A minibinder for a flavin-dependent oxidoreductase, edit by edit

The surface this binder covers is a stretch of beta strand with helices and short loops beside it. The strand offers backbone hydrogen bonds, while the helices mix leucines and other oily side chains with charged ones. It belongs to an LLM class flavin-dependent oxidoreductase from Actinomycetes, and the sequence may represent a single domain.

The target: QVADGWLGTSFVPEGAAEGYFAPLDEGLAAAGRERAGFDVCQGAEVAFARDEEALAAMVAGRKKELAFSLGGMGSASTNFYNRAYSRQGWADVAAEVRGRWQAGDRDGAAGLVTDEMVLATTLIGTEDMIRRRLRVWRDAGVDTVRLYPAGDTLTERLDTLGRAIELVHAT

The starting binder, 63 residues long: SSLRARQTAPGRYLLEASSGASVPLRVDADGRVSLDPALRSLSVRYADGFVVEDDNKRLVYLP

Every structure and binding outcome here is a computer prediction, and none is a measurement. Edits are always in the binder, and each design is made from and compared with the best one so far, which we call the reference.

The first design combines V44A and L59R. V44, on the binder's first strand, pairs its backbone with the target's V145 and touches L147, I165, V168 and H169; L59, on the third strand, has no lasting contact. Do these edits cost us any predicted binding? No, binding improves, and this becomes the reference. A44 keeps the pairing and the contacts with I165 and V168, while R59 forms a salt bridge with the target's D39. The binder's L3 and A38 also gain contacts. A better fit or the new charge pair could be responsible, and we cannot separate them.

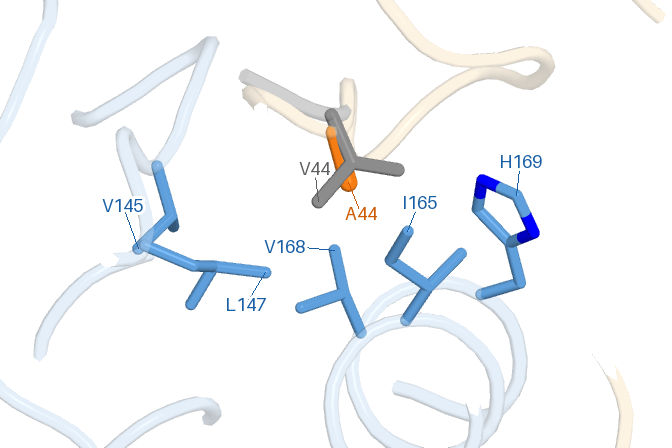
V44A beside the target's V145, L147, I165, V168 and H169, with the old side chain gray, the new one orange and target residues blue. Throughout, dashed lines are the polar contacts of just the one model drawn; the text counts only contacts that most of the models share.

V33I changes a loop residue that has no regular contact with the target. How does it rate for predicted binding? Beneficial, most likely, and it joins the reference. I33 stays clear of the target too, though the binder's F50 settles against the target's I165. Any effect is presumably indirect, since the contacts at the edited position explain nothing.

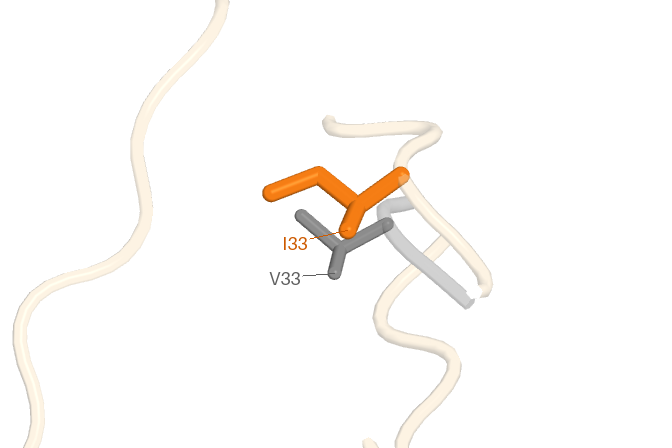
V33I, with no target residue close enough to draw.

L15W replaces a loop leucine that only grazes the target's L158. Is it harmful or helpful in the prediction? Very harmful, apparently. The model can no longer place the binder with confidence. Tryptophan may be too bulky beside the target's helix, or may disturb the binder's own fold.

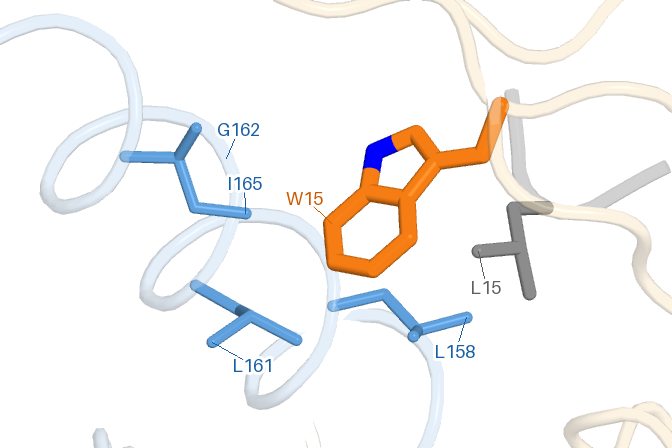
L15W near the target's L158, L161, G162 and I165.

A44D puts an acid where alanine pairs with the target's V145 and rests against I165 and V168. Is the binder expected to attach better than before? No, far less well, and no reliable complex emerges. Burying a charge among oily side chains, away from water, is probably too costly.

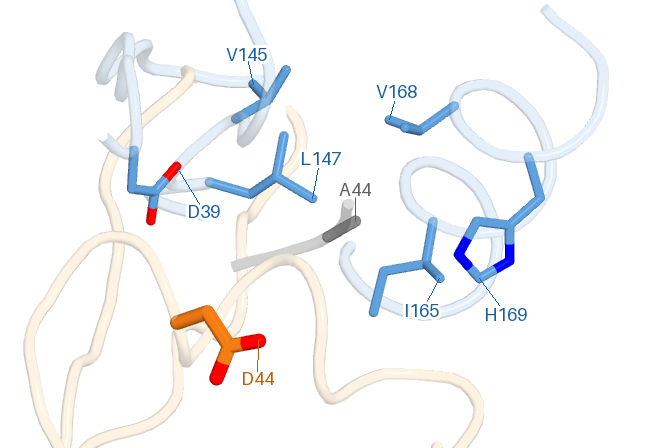
A44D, overlaid on the earlier pose, near the target's V145, L147, I165 and V168.

S19N and R45M come together. Loop residue S19 hydrogen-bonds to the target's D159, and strand residue R45 uses its backbone to bond to H169. Does the pair tighten or loosen the modelled complex? It loosens it greatly, leaving the binder's position uncertain. Asparagine may not reproduce serine's bond, or the arginine side chain may matter in an unseen way; either edit could be at fault.

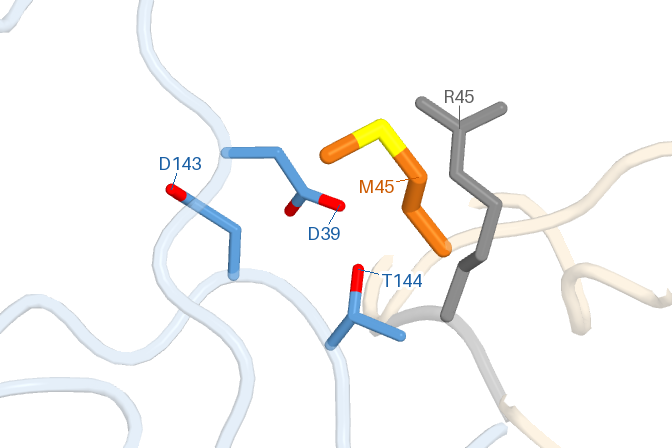
R45M near the target's D39, D143 and T144.

L42A trims a strand residue that pairs with the target's L147 and leans on L161. Does this cost us any predicted binding? Yes, a great deal, and the model finds no convincing arrangement. Alanine can make the same backbone bonds, so the likely problem is a side chain too short to cover L161.

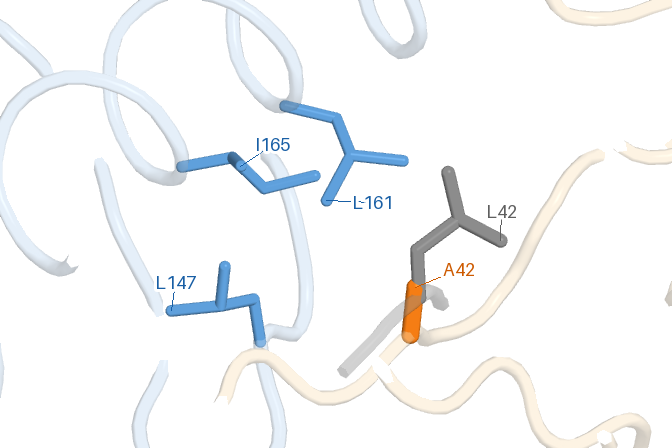
L42A beside the target's L147, L161 and I165.

A44F puts a ring in place of the alanine that lies against the target's I165 and V168. How does it rate for predicted binding? Strongly harmful, most likely. F44 still pairs with V145 and touches L147, L161 and I165, but the binder's A38 and L39 lose contacts with the target's R157. The ring seems to take up enough room to unseat that loop.

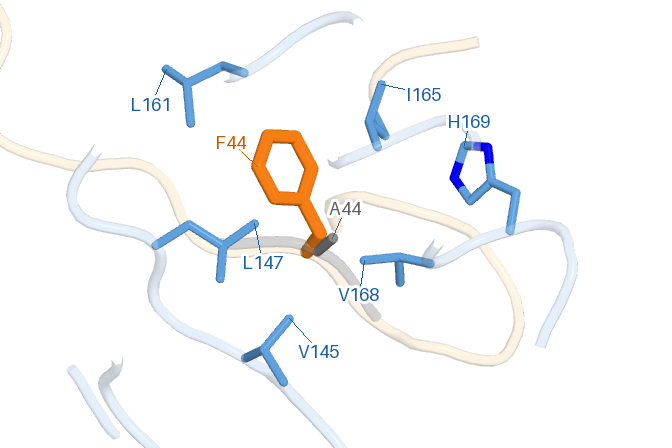
A44F among the target's V145, L147, L161, I165 and V168.

D36H alters a loop residue that just brushes the target's L154. Is it harmful or helpful to modelled binding? Very harmful, apparently. Histidine brushes L154 in the same way, while the binder's L39 loses touch with the target's R157. Aspartate may help shape this loop, but the contacts hardly account for so large a drop.

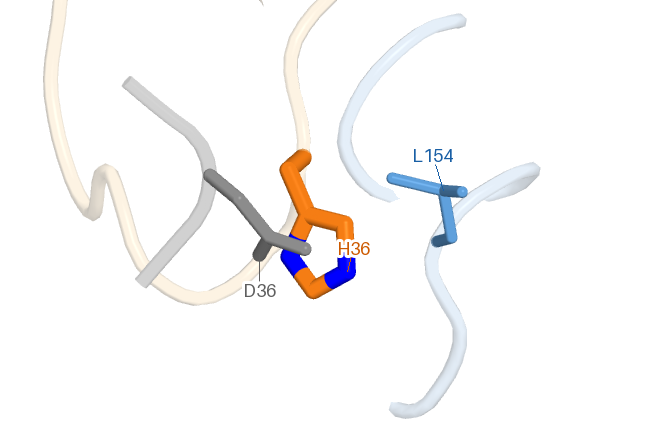
D36H next to the target's L154.

S22Y and R40E both fall in loops. S22 has a faint contact with the target's L158, and the backbone of R40 bonds to R157. Is the binder predicted to attach better afterwards? No, much less well, with no trustworthy placement. Tyrosine's bulk or the reversed charge could be responsible, and this design cannot tell us which.

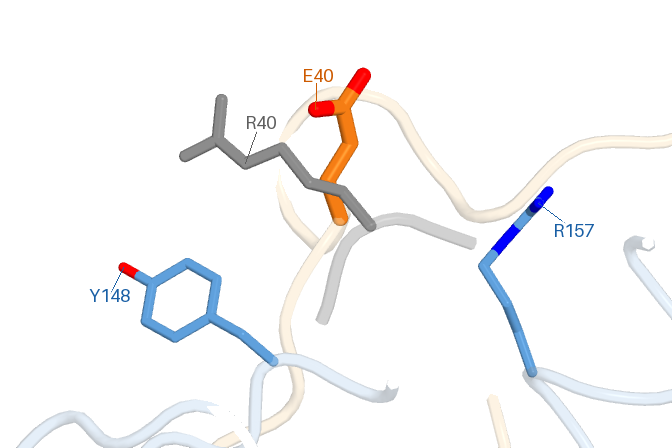
R40E near the target's Y148 and R157.

Y46V shrinks a deeply engaged loop residue. The tyrosine lies against the target's L134, R138, V142, D143, V145, V168 and T171, hydrogen-bonds to the backbone of L134 and R138, and pairs its own backbone with D143. Does the edit tighten or loosen the computed complex? It loosens it severely, and the model cannot settle on a bound structure. Valine probably leaves empty much of the pocket that the ring fills.

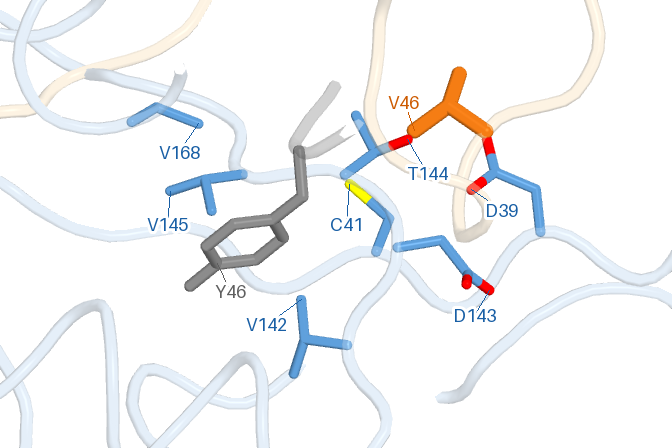
Y46V, overlaid on the earlier pose, near the target's V142, D143, V145 and V168.

S43D changes a strand serine that rests against the target's R146. Does it cost us any predicted binding? Yes, the loss is large, and the binder has no dependable position. An acid beside an arginine looks attractive, so this is hard to explain from the contacts. Aspartate is generally a poor strand former, which might upset the pairing.

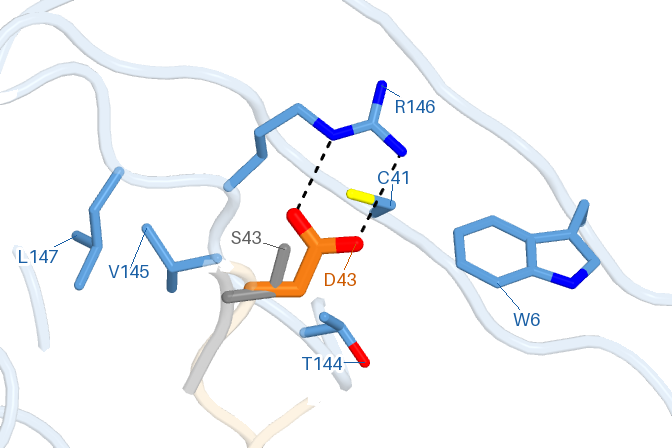
S43D near the target's T144, V145, R146 and L147.

L42V shortens the leucine that pairs with the target's L147 and touches L161. How does it rate for predicted binding? Beneficial, most likely, and it becomes the reference. Valine keeps both interactions while its neighbours adjust: the binder's R40 gains a salt bridge with the target's E45, D36 meets L154, and A38 meets R157. The binder's S1, L39 and S41 give up some contacts. Valine favors strands and, unlike alanine, may be just large enough to fill this space.

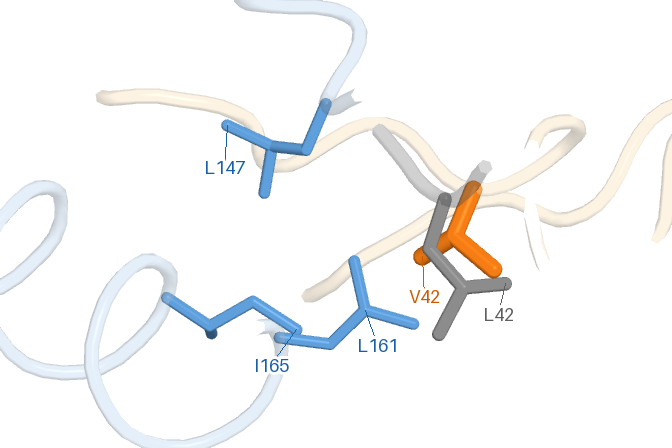
L42V beside the target's L147, L161 and I165.

V23I and R45A arrive together. Loop residue V23 sits against the target's L154 and L158, and the backbone of R45 bonds to H169. Is the pair harmful or helpful in the model? Very harmful, apparently, with no credible complex. Isoleucine may crowd a snug contact. Both designs that remove R45 fare badly, but each carries another edit, so the arginine's importance remains unproven.

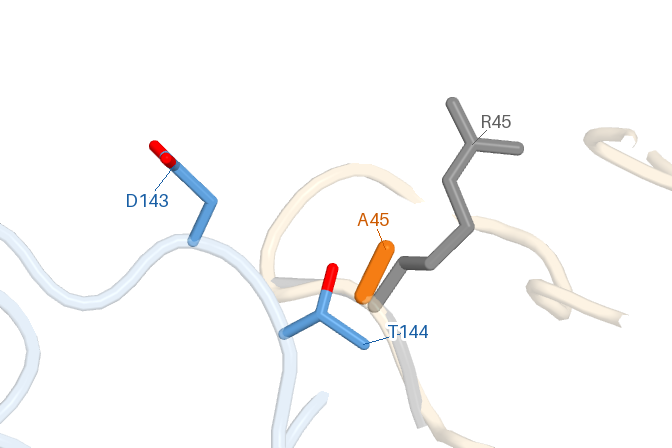
R45A near the target's D143 and T144.

L39W enlarges a loop leucine nestled among the target's L154, R157, L158 and L161. Is the binder expected to attach better? No, far less well, and its placement becomes unreliable. The hollow probably suits leucine's size and shape and cannot take a rigid double ring.

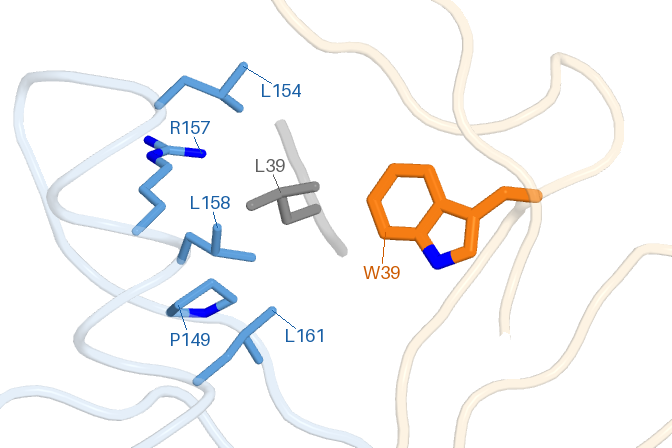
L39W, overlaid on the earlier pose, among the target's L154, R157, L158 and L161.

K57R swaps a third-strand lysine that makes no consistent contact with the target. Does it tighten or loosen the modelled complex? Neither; it is about unchanged, and the reference stays. Arginine only skims the target's Q1, as we might expect of a similar charge at the margin of the interface.

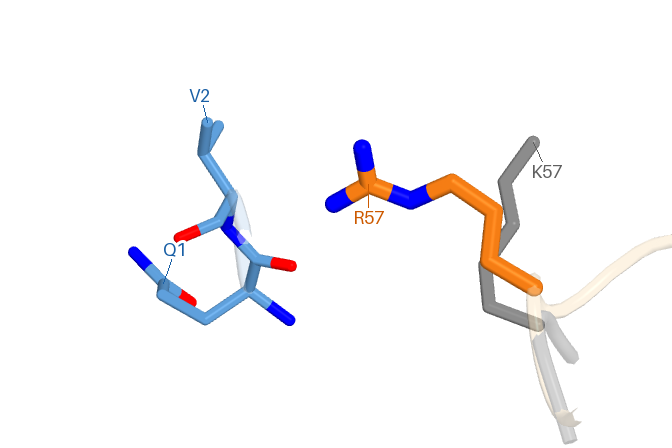
K57R near the target's Q1 and V2.

Y46F comes with D48N. Y46 fills its pocket and bonds to the backbone of the target's L134 and R138, while D48, on the second strand, lightly touches H169. Do these edits cost us any predicted binding? No, binding holds about level, and we keep the reference. F46 loses those hydrogen bonds but retains the pocket contacts and the pairing with D143. N48 still grazes H169, and the binder's V23 slips off the target's L158. Set beside the valine result, this suggests the ring matters more than its hydroxyl.

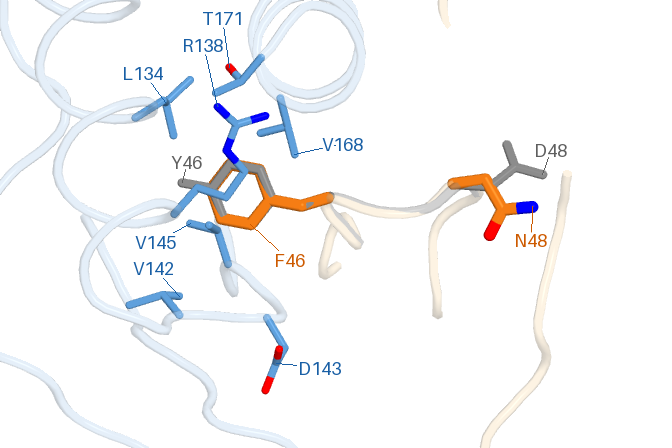
Y46F and D48N, with the target's L134, R138, V142, D143, V145, V168 and T171.

L3K puts a charge where a loop leucine covers the target's L158, G162 and I165. How does it rate for predicted binding? Strongly harmful, most likely. Lysine makes only a glancing contact with E166, and the binder shifts: its R4, A5 and Y13 move onto the helix, while A17, A21 and V23 lose contacts there. This oily patch probably needs a nonpolar partner to hold the binder in place.

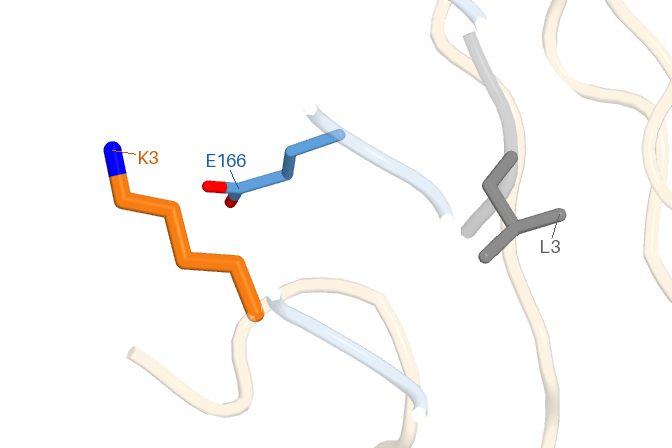
L3K near the target's E166, with the old binder overlaid on the new pose.

L39I is paired with E53K. L39 fills the hollow by the target's L154, R157, L158 and L161, and E53, on the second strand, forms a salt bridge with R146. Is the pair harmful or helpful to computed binding? Very harmful, apparently. I39 has no lasting contact, and K53 brings a positive charge close to R146. The binder's S41 gains a bond to that arginine, but L3, D36 and A38 lose contacts. Poor fit and repulsion are both plausible, and neither is tested alone.

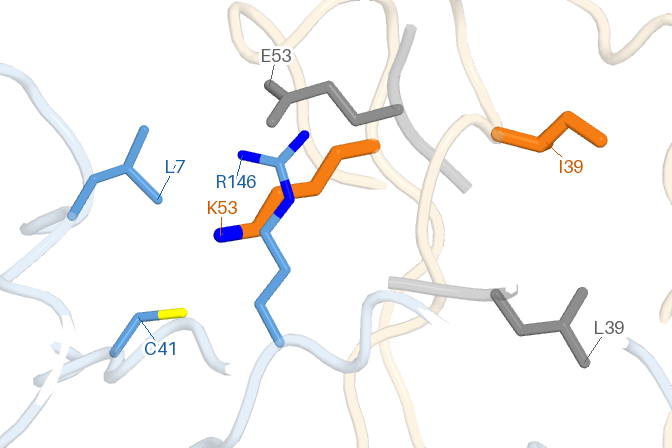
L39I and E53K, with the target's L7, C41 and R146 drawn and the old binder overlaid on the new pose.

S1L and R40L add leucines to loops. S1 skims the target's G162, I165, E166 and H169; R40 forms a salt bridge with E45, bonds through its backbone to R146 and lies against Y148. Is the binder predicted to attach better? No, much less well. L1 makes a backbone bond to E166, and L40 keeps the R146 and Y148 contacts but loses the salt bridge. The binder's V23 also leaves the target's L158. The missing charge pair is a reasonable suspect, though S1L may contribute.

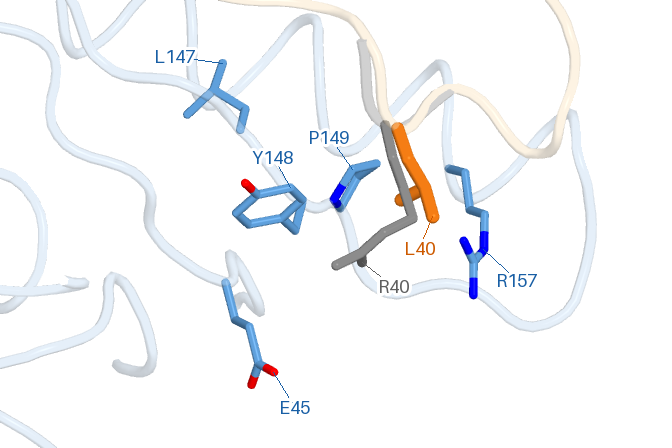
R40L near the target's E45, L147, Y148, P149 and R157.

The best design overall carries V33I, L42V, V44A and L59R. It has a confidently modelled interface and is predicted to bind far better than the starting binder.

Its sequence: SSLRARQTAPGRYLLEASSGASVPLRVDADGRISLDPALRSVSARYADGFVVEDDNKRRVYLP

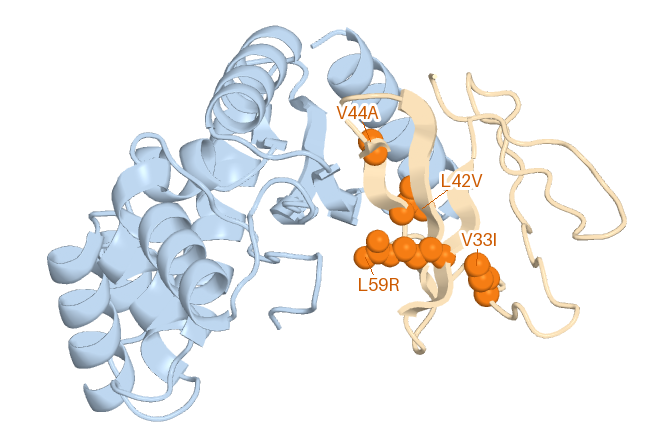
The final complex, with the target pale blue, the binder pale orange and side chains that differ from the start as orange spheres.

So what does this target want? The predictions favor a binder strand that pairs with the target's V145 and L147, with closely sized side chains along it. Binder position 42 does best with valine, ahead of leucine and far ahead of alanine. Position 44 takes a small nonpolar residue, with alanine in the best design, and position 46 calls for an aromatic ring, tyrosine or apparently phenylalanine. Leucines at binder positions 3 and 39 cover the oily helix face around the target's L158.

Around that core, the predictions favor keeping the binder's D36 and S43, with isoleucine at 33. The binder's R40 and E53 offer opposite charges to the target's E45 and R146, and look worth keeping, although neither is changed alone. The things to avoid are tryptophan at binder position 15 or 39, phenylalanine at 44, aspartate at 43 or 44, and lysine at 3.